Student: How does the starting minibinder sit on its target, an Rrf2 family transcriptional regulator from Candidatus Falkowbacteria?

Target sequence: MVVNNTILYALLGLIYLAKNTKRSVKIGEIAKAEKISVSFLQKVFQALSRGKIVKASFGPNGGFVLARPAGKITLYQVIKVMKPEEDRTAKALMCEVCRHRDGKLLVHFMMHLRDDFLQYLKSVNLENLVAHPLIKHK

Starting design: MKYYKFLVKLMKRVFKKLVIKSKEQLEVLIDEFNILSFVLIMKTKDPEERKEIREEFREIQREFIENNLKKQ

The predicted pose of the binder on its target:
Amino acid sequence: MVVNNTILYALLGLIYLAKNTKRSVKIGEIAKAEKISVSFLQKVFQALSRGKIVKASFGPNGGFVLARPAGKITLYQVIKVMKPEEDRTAKALMCEVCRHRDGKLLVHFMMHLRDDFLQYLKSVNLENLVAHPLIKHK
Amino acid sequence: MKYYKFLVKLMKRVFKKLVIKSKEQLEVLIDEFNILSFVLIMKTKDPEERKEIREEFREIQREFIENNLKKQ
């Protein structure tokens, strides 16, 4: 659940859109600027579109725009869209850890720290990321 | 004060016995290690303590991955 390459590329693409809010932006332009494979970025933006983070327009003048203002798009929303099953898988892992004698205490700490992490993700939006380059190297 | 060292000891004991059955489970577990270290670092102001947390979690992750490769 920590930012992997898929989420990193989603954020780089979204930051690019947040810097270019007055026009529709083509995937090829983003891919060139961020040095990401076009096919990979297309898959990323399809998921973002299904999750209503971006809007697609089609045709020769087509491209993508943010579906909402950058200040209304949080890291939590982006990660949730890109990894919808990750929370369920993480909870299943914690249930397995709980089966061990020392595991219940460990899971208590893990769940508490995970809640703090989720609160952090909900507190950071794309507007913050444009102003502060958190994404460069965590 | 040094509550992350207690957490690290628990992790080492439990994860020694934990059996990972898929690459997907391993990736999720690695993600959980990174989440734990990130949050602990965010809550810690002492730069030296931040460095220690970072190193401890990297060591746990390295040991766990190596042990799971050997359990083939």

Tutor: Every structure and binding effect here is computed, not measured. The binder's first helix lays hydrophobic side chains against target Leu105, Leu106 and Phe109. Its second runs from target Thr89 and Leu93, past the N-terminus, to Leu113, Phe117 and Tyr120. Salt bridges join binder Arg13, Asp31, Glu32 and Lys43 to target Asp102, Lys83, Arg114 and Asp116, respectively. Each trial mutates the binder and is compared with the parent, the best design so far.

Student: What happens with asparagine in place of Lys17 and threonine in place of Ile35?

Tutor: The pair is predicted to be deleterious. In the second helix, Ile35 touches target Val2, Arg114 and Phe117, while the smaller, polar threonine keeps only Phe117. Position 17 just grazes target His100 either way. Lost packing is a plausible cause, though the mutations aren't separated.

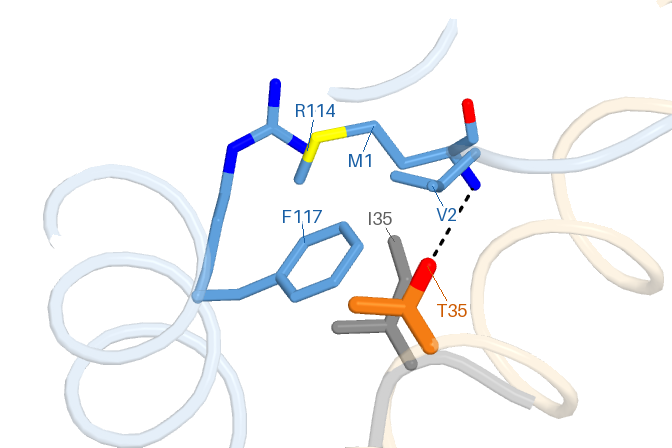
Threonine in place of Ile35 near target Val2, Arg114 and Phe117, with the old side chain gray, the new one orange and the target's residues blue. In every panel, a dashed line is a polar contact in that particular model; the text goes by what most predictions agree on, which may be fewer bonds.

Student: And methionine in place of Gln25?

Tutor: It outperforms the parent in silico and is carried forward. The glutamine, early in the second helix, has no lasting target contact. Methionine settles against target Ala92 and Leu93, so a flexible, nonpolar chain probably extends the hydrophobic interface.

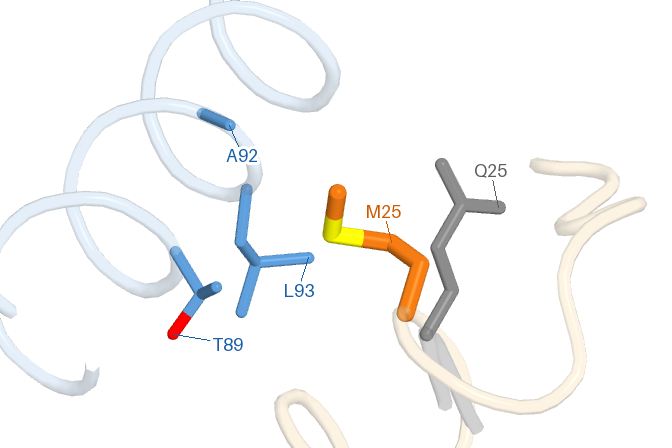
Methionine in place of Gln25, with target Thr89, Ala92 and Leu93.

Student: What about arginine in place of Lys43?

Tutor: That is predicted to be neutral, so lysine stays. Arginine packs less against target Asp116 but preserves the salt bridge, suggesting that either positive side chain serves.

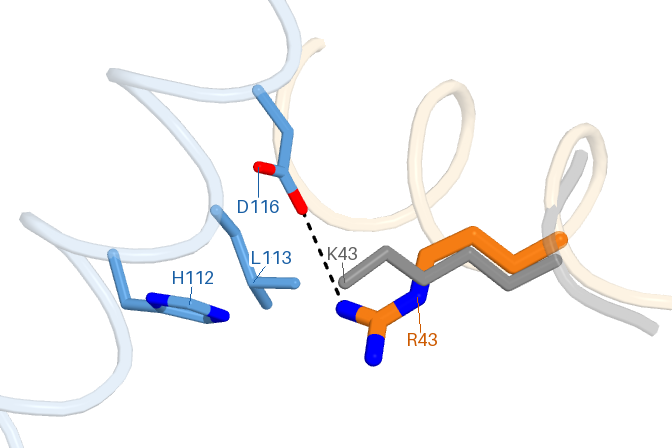
Arginine in place of Lys43, with target His112, Leu113 and Asp116.

Student: How does isoleucine in place of Val39 fare?

Tutor: It scores far below the parent. Valine rests on target Leu113 and Phe117, but with isoleucine the binder cannot be placed reliably. The extra methyl group may fit badly, though there are no trustworthy contacts to confirm that.

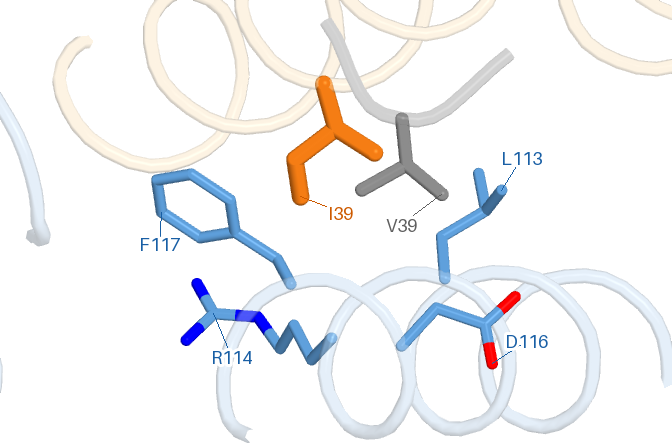
Isoleucine in place of Val39, with target Leu113, Asp116 and Phe117.

Student: And valine in place of Ile35?

Tutor: The calculation disfavors it. Like threonine, valine keeps target Phe117 and loses Val2. Since this mutation comes alone and stays nonpolar, isoleucine's extra reach appears to matter.

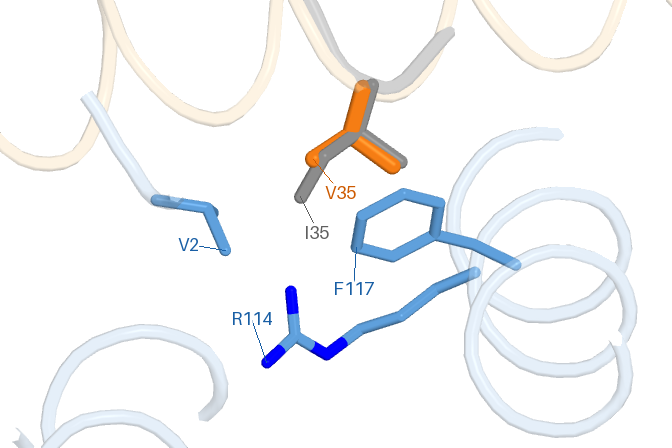
Valine in place of Ile35, with target Val2, Arg114 and Phe117.

Student: What does arginine in place of Met42 do?

Tutor: It is predicted to stabilize the complex and joins the parent. Both side chains lie against target Tyr120, so the contacts don't explain the gain. Arginine can interact well with aromatic rings and tolerates solvent, which might suit this end of the second helix.

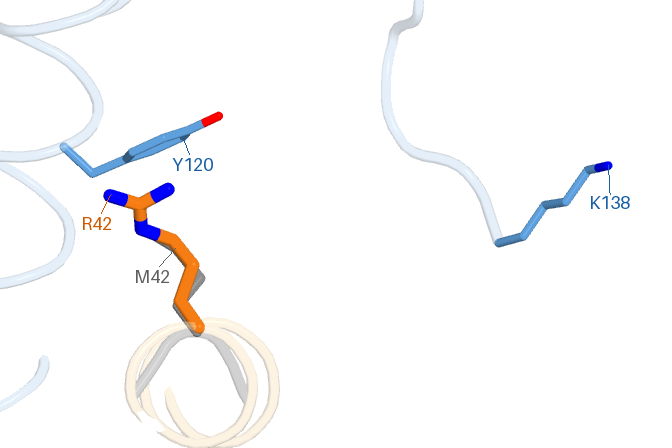
Arginine in place of Met42, with target Tyr120 and Lys138.

Student: What about leucine in place of Met11 with valine in place of Leu36?

Tutor: Together they underperform in silico. Position 11, in the first helix, still meets target Leu106. In the second, valine keeps target Leu113 but gives up Met110, and binder Tyr3 also loses target Phe109. Thinner packing may contribute, but neither mutation can be singled out.

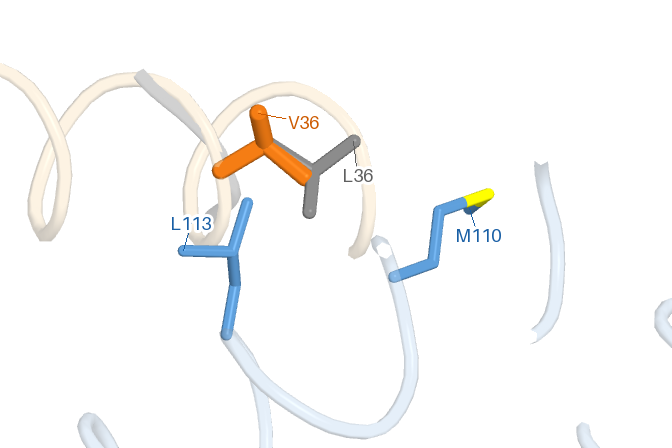
Valine in place of Leu36, with target Met110 and Leu113.

Student: And tyrosine in place of both Leu7 and Arg42?

Tutor: That design scores below the parent. Tyr7 retains leucine's contact with target Phe109, but neighboring binder residues Phe6 and Leu10 lose theirs. Tyr42 only brushes target Tyr120, where arginine lies snugly. Either rigid ring could be the poorer fit.

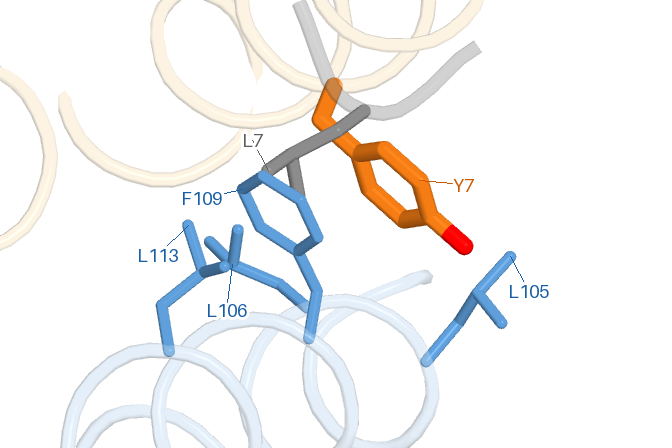
Tyrosine in place of Leu7, with target Leu105, Leu106 and Phe109.

Student: How about glutamate in place of Asn34 with isoleucine in place of Leu36?

Tutor: The combination is predicted to be beneficial, and both mutations are kept. Asn34 hardly reaches target Met1 and Val2, whereas the longer glutamate leans on Val2 and hydrogen-bonds to its backbone. Ile36 holds target Leu113 but loses Met110, so that contact seems dispensable. The new hydrogen bond is a plausible source of the gain, although it isn't isolated.

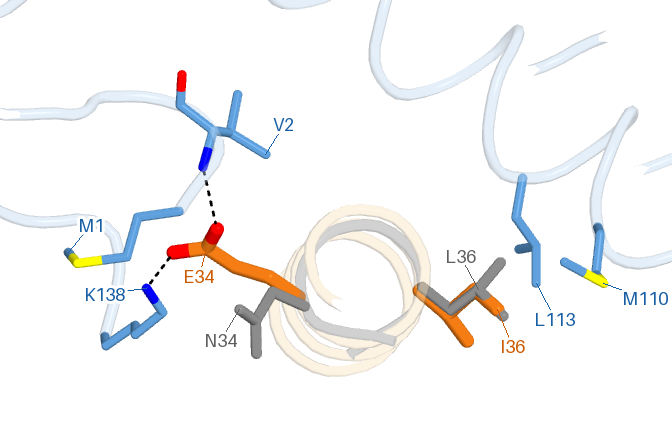
Glutamate in place of Asn34 and isoleucine in place of Leu36, with target Met1, Val2, Met110 and Leu113.

Student: What comes of alanine in place of Met11 and leucine in place of Phe64?

Tutor: They are predicted to destabilize the complex greatly. Alanine is too short to keep methionine's hold on target Leu106. Position 64, in the third helix, has no sustained target contact with either residue, but changing it could disturb the binder's own fold. Either might be responsible.

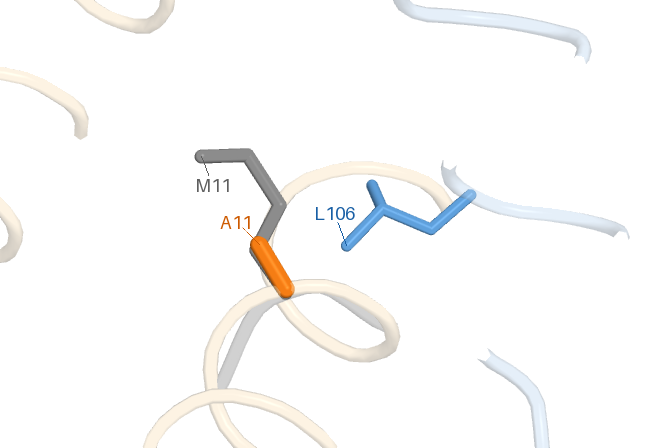
Alanine in place of Met11, with target Leu106.

Student: And leucine in place of Val39?

Tutor: It is strongly disfavored by the calculation. In this parent valine touches target Leu113, Asp116 and Phe117. Leucine loses Asp116, and binder Asp31 ends up near the like-charged target Glu86. Given the isoleucine result, larger branched hydrophobes may seat this helix poorly.

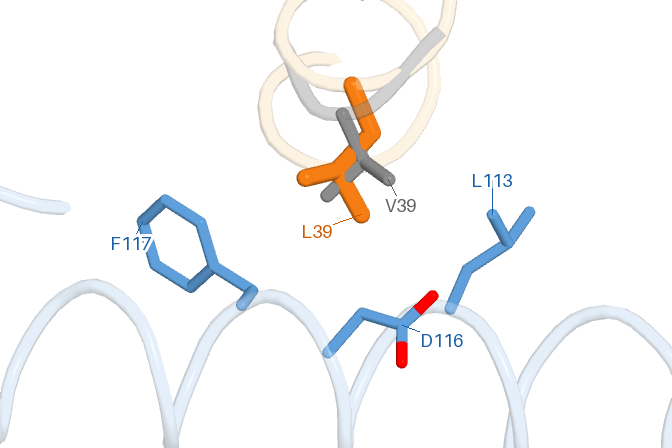
Leucine in place of Val39, with target Leu113, Asp116 and Phe117.

Student: What about leucine in place of Phe15 with tryptophan in place of Ile36?

Tutor: The pair scores below the parent. In the first helix, Phe15 touches target Leu106 and Met110, and leucine reaches neither. Tryptophan adds Met110 to position 36's contact with target Leu113. That may not repay the loss, or its bulk may carry a cost of its own.

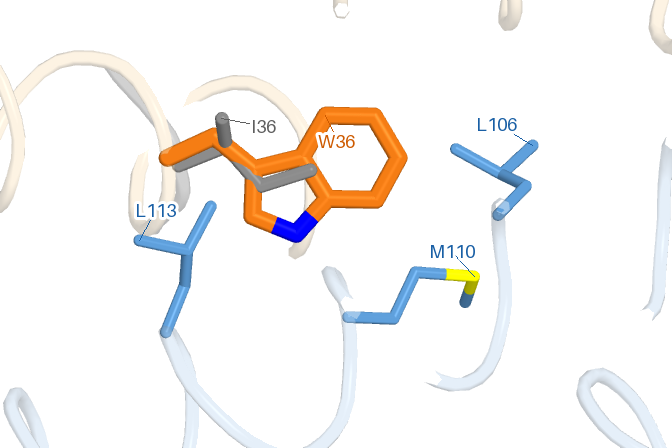
Tryptophan in place of Ile36, with target Leu106, Met110 and Leu113.

Student: And phenylalanine in place of both Met11 and Glu24?

Tutor: The predicted effect is neutral, and the parent stands. Phe11 keeps target Leu106 and adds Met110, while Phe24 rests on target Thr89, which glutamate only skims. However, binder Asp31 loses its hydrogen bond to the backbone of target Val2, and some packing is lost elsewhere, so gains and losses may cancel.

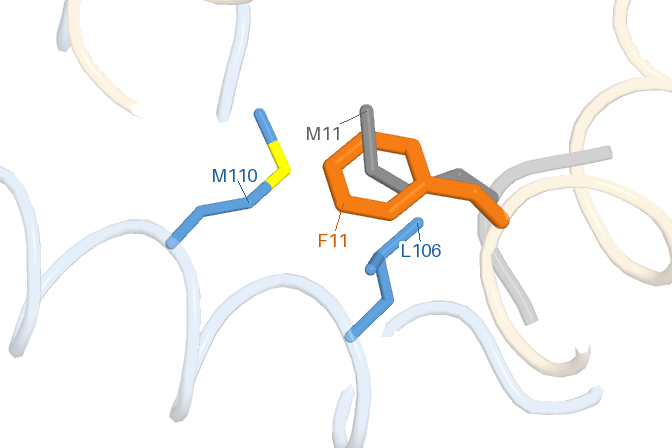
Phenylalanine in place of Met11, with target Leu106 and Met110.

Student: What happens with threonine in place of Lys17 and glutamate in place of Val39?

Tutor: This pair is favored by the calculation and becomes the parent. Lys17 sits near target Arg101, positive beside positive; threonine removes that pairing and hydrogen-bonds to target His100. Glu39 keeps valine's contacts with target Leu113, Asp116 and Phe117 and adds a hydrogen bond to the Phe117 backbone, despite sharing Asp116's charge. Size alone therefore seems not to rule position 39, though the credit can't be divided between the mutations.

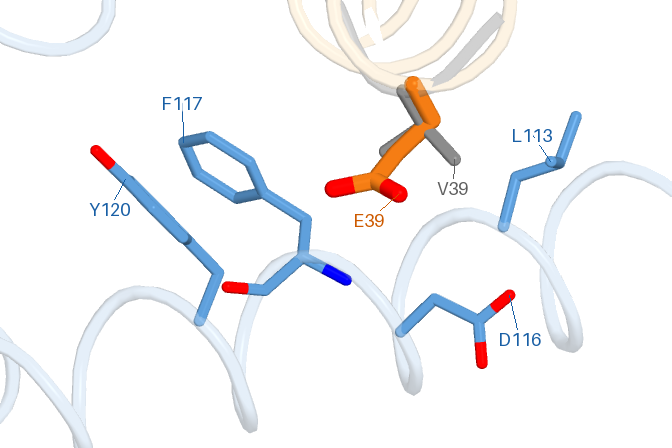
Glutamate in place of Val39, with target Leu113, Asp116, Phe117 and Tyr120.

Student: And threonine in place of Met25 with arginine in place of Glu39?

Tutor: They underperform badly in silico. Threonine keeps target Leu93 but loses Ala92. Arginine forms a salt bridge with target Asp116 and still touches Phe117, yet gives up Leu113 and the backbone hydrogen bond. The charge match apparently doesn't make up for what the two mutations cost.

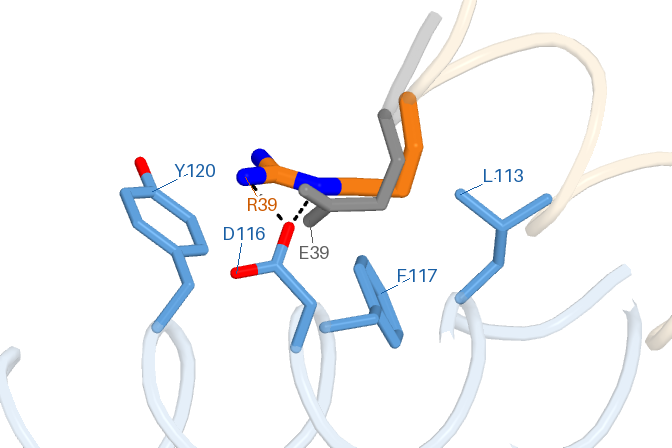
Arginine in place of Glu39, with target Leu113, Asp116, Phe117 and Tyr120.

Student: What about tyrosine in place of Leu29?

Tutor: It is predicted to be deleterious. Tyrosine keeps leucine's contact with target Leu93 and adds Val97, but binder Met25 loses target Ala92 and binder Val28 loses target Ala90. The ring may nudge the start of the second helix away, outweighing contacts gained along the first.

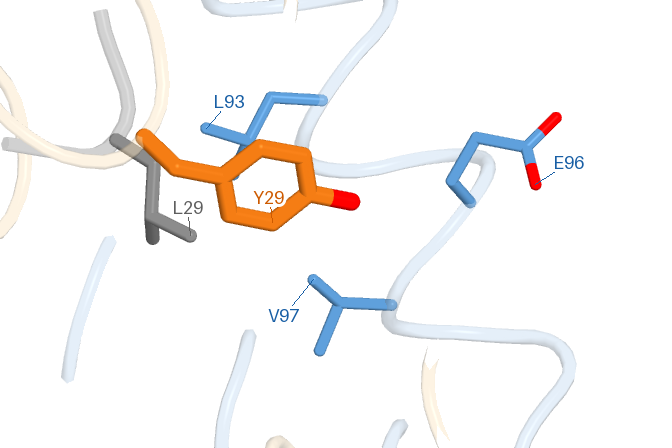
Tyrosine in place of Leu29, with target Leu93, Glu96 and Val97.

Student: Which design is best overall?

Tutor: The one carrying Thr17, Met25, Glu34, Ile36, Glu39 and Arg42. It scores far above the starting design, with a confidently predicted interface.

Final design: MKYYKFLVKLMKRVFKTLVIKSKEMLEVLIDEFEIISFELIRKTKDPEERKEIREEFREIQREFIENNLKKQ

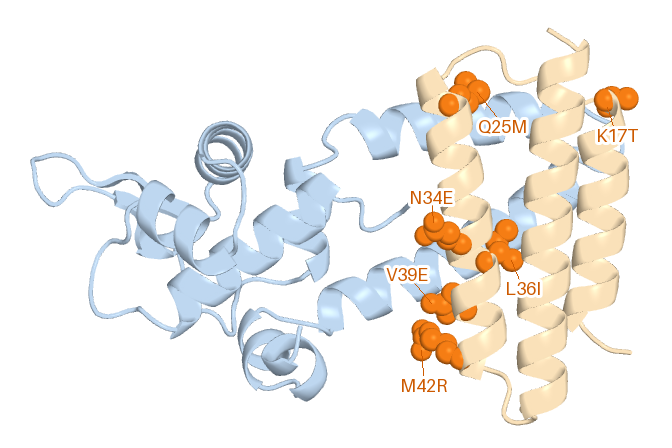
The whole final complex, with the target pale blue, the binder pale orange and side chains that differ from the start as orange spheres.

Student: So what does this target want from a binder?

Tutor: The predictions favor two helices with well-fitted hydrophobic faces. On the first, binder Tyr3, Phe6, Leu7, Leu10, Met11 and Val14 cover the patch around target Leu106 and Phe109. On the second, Met25 and Leu29 meet target Leu93, Ile35 spans target Val2 and Phe117, and Ile36 rests on target Leu113.

They also favor arginine at binder position 42 against target Tyr120, and a positive residue at 43 for target Asp116, with the other salt bridges retained. Hydrogen-bonding side chains at binder positions 17, 34 and 39 look useful, though each is favored only as part of a pair.

The calculation argues against shortening binder Ile35, and against isoleucine or leucine at 39 or tyrosine at 29. Shrinking binder Met11, Phe15 or Met25 looks risky too, on evidence from paired mutations. Added aromatic bulk brings no predicted gain in these trials, even where it makes new contacts.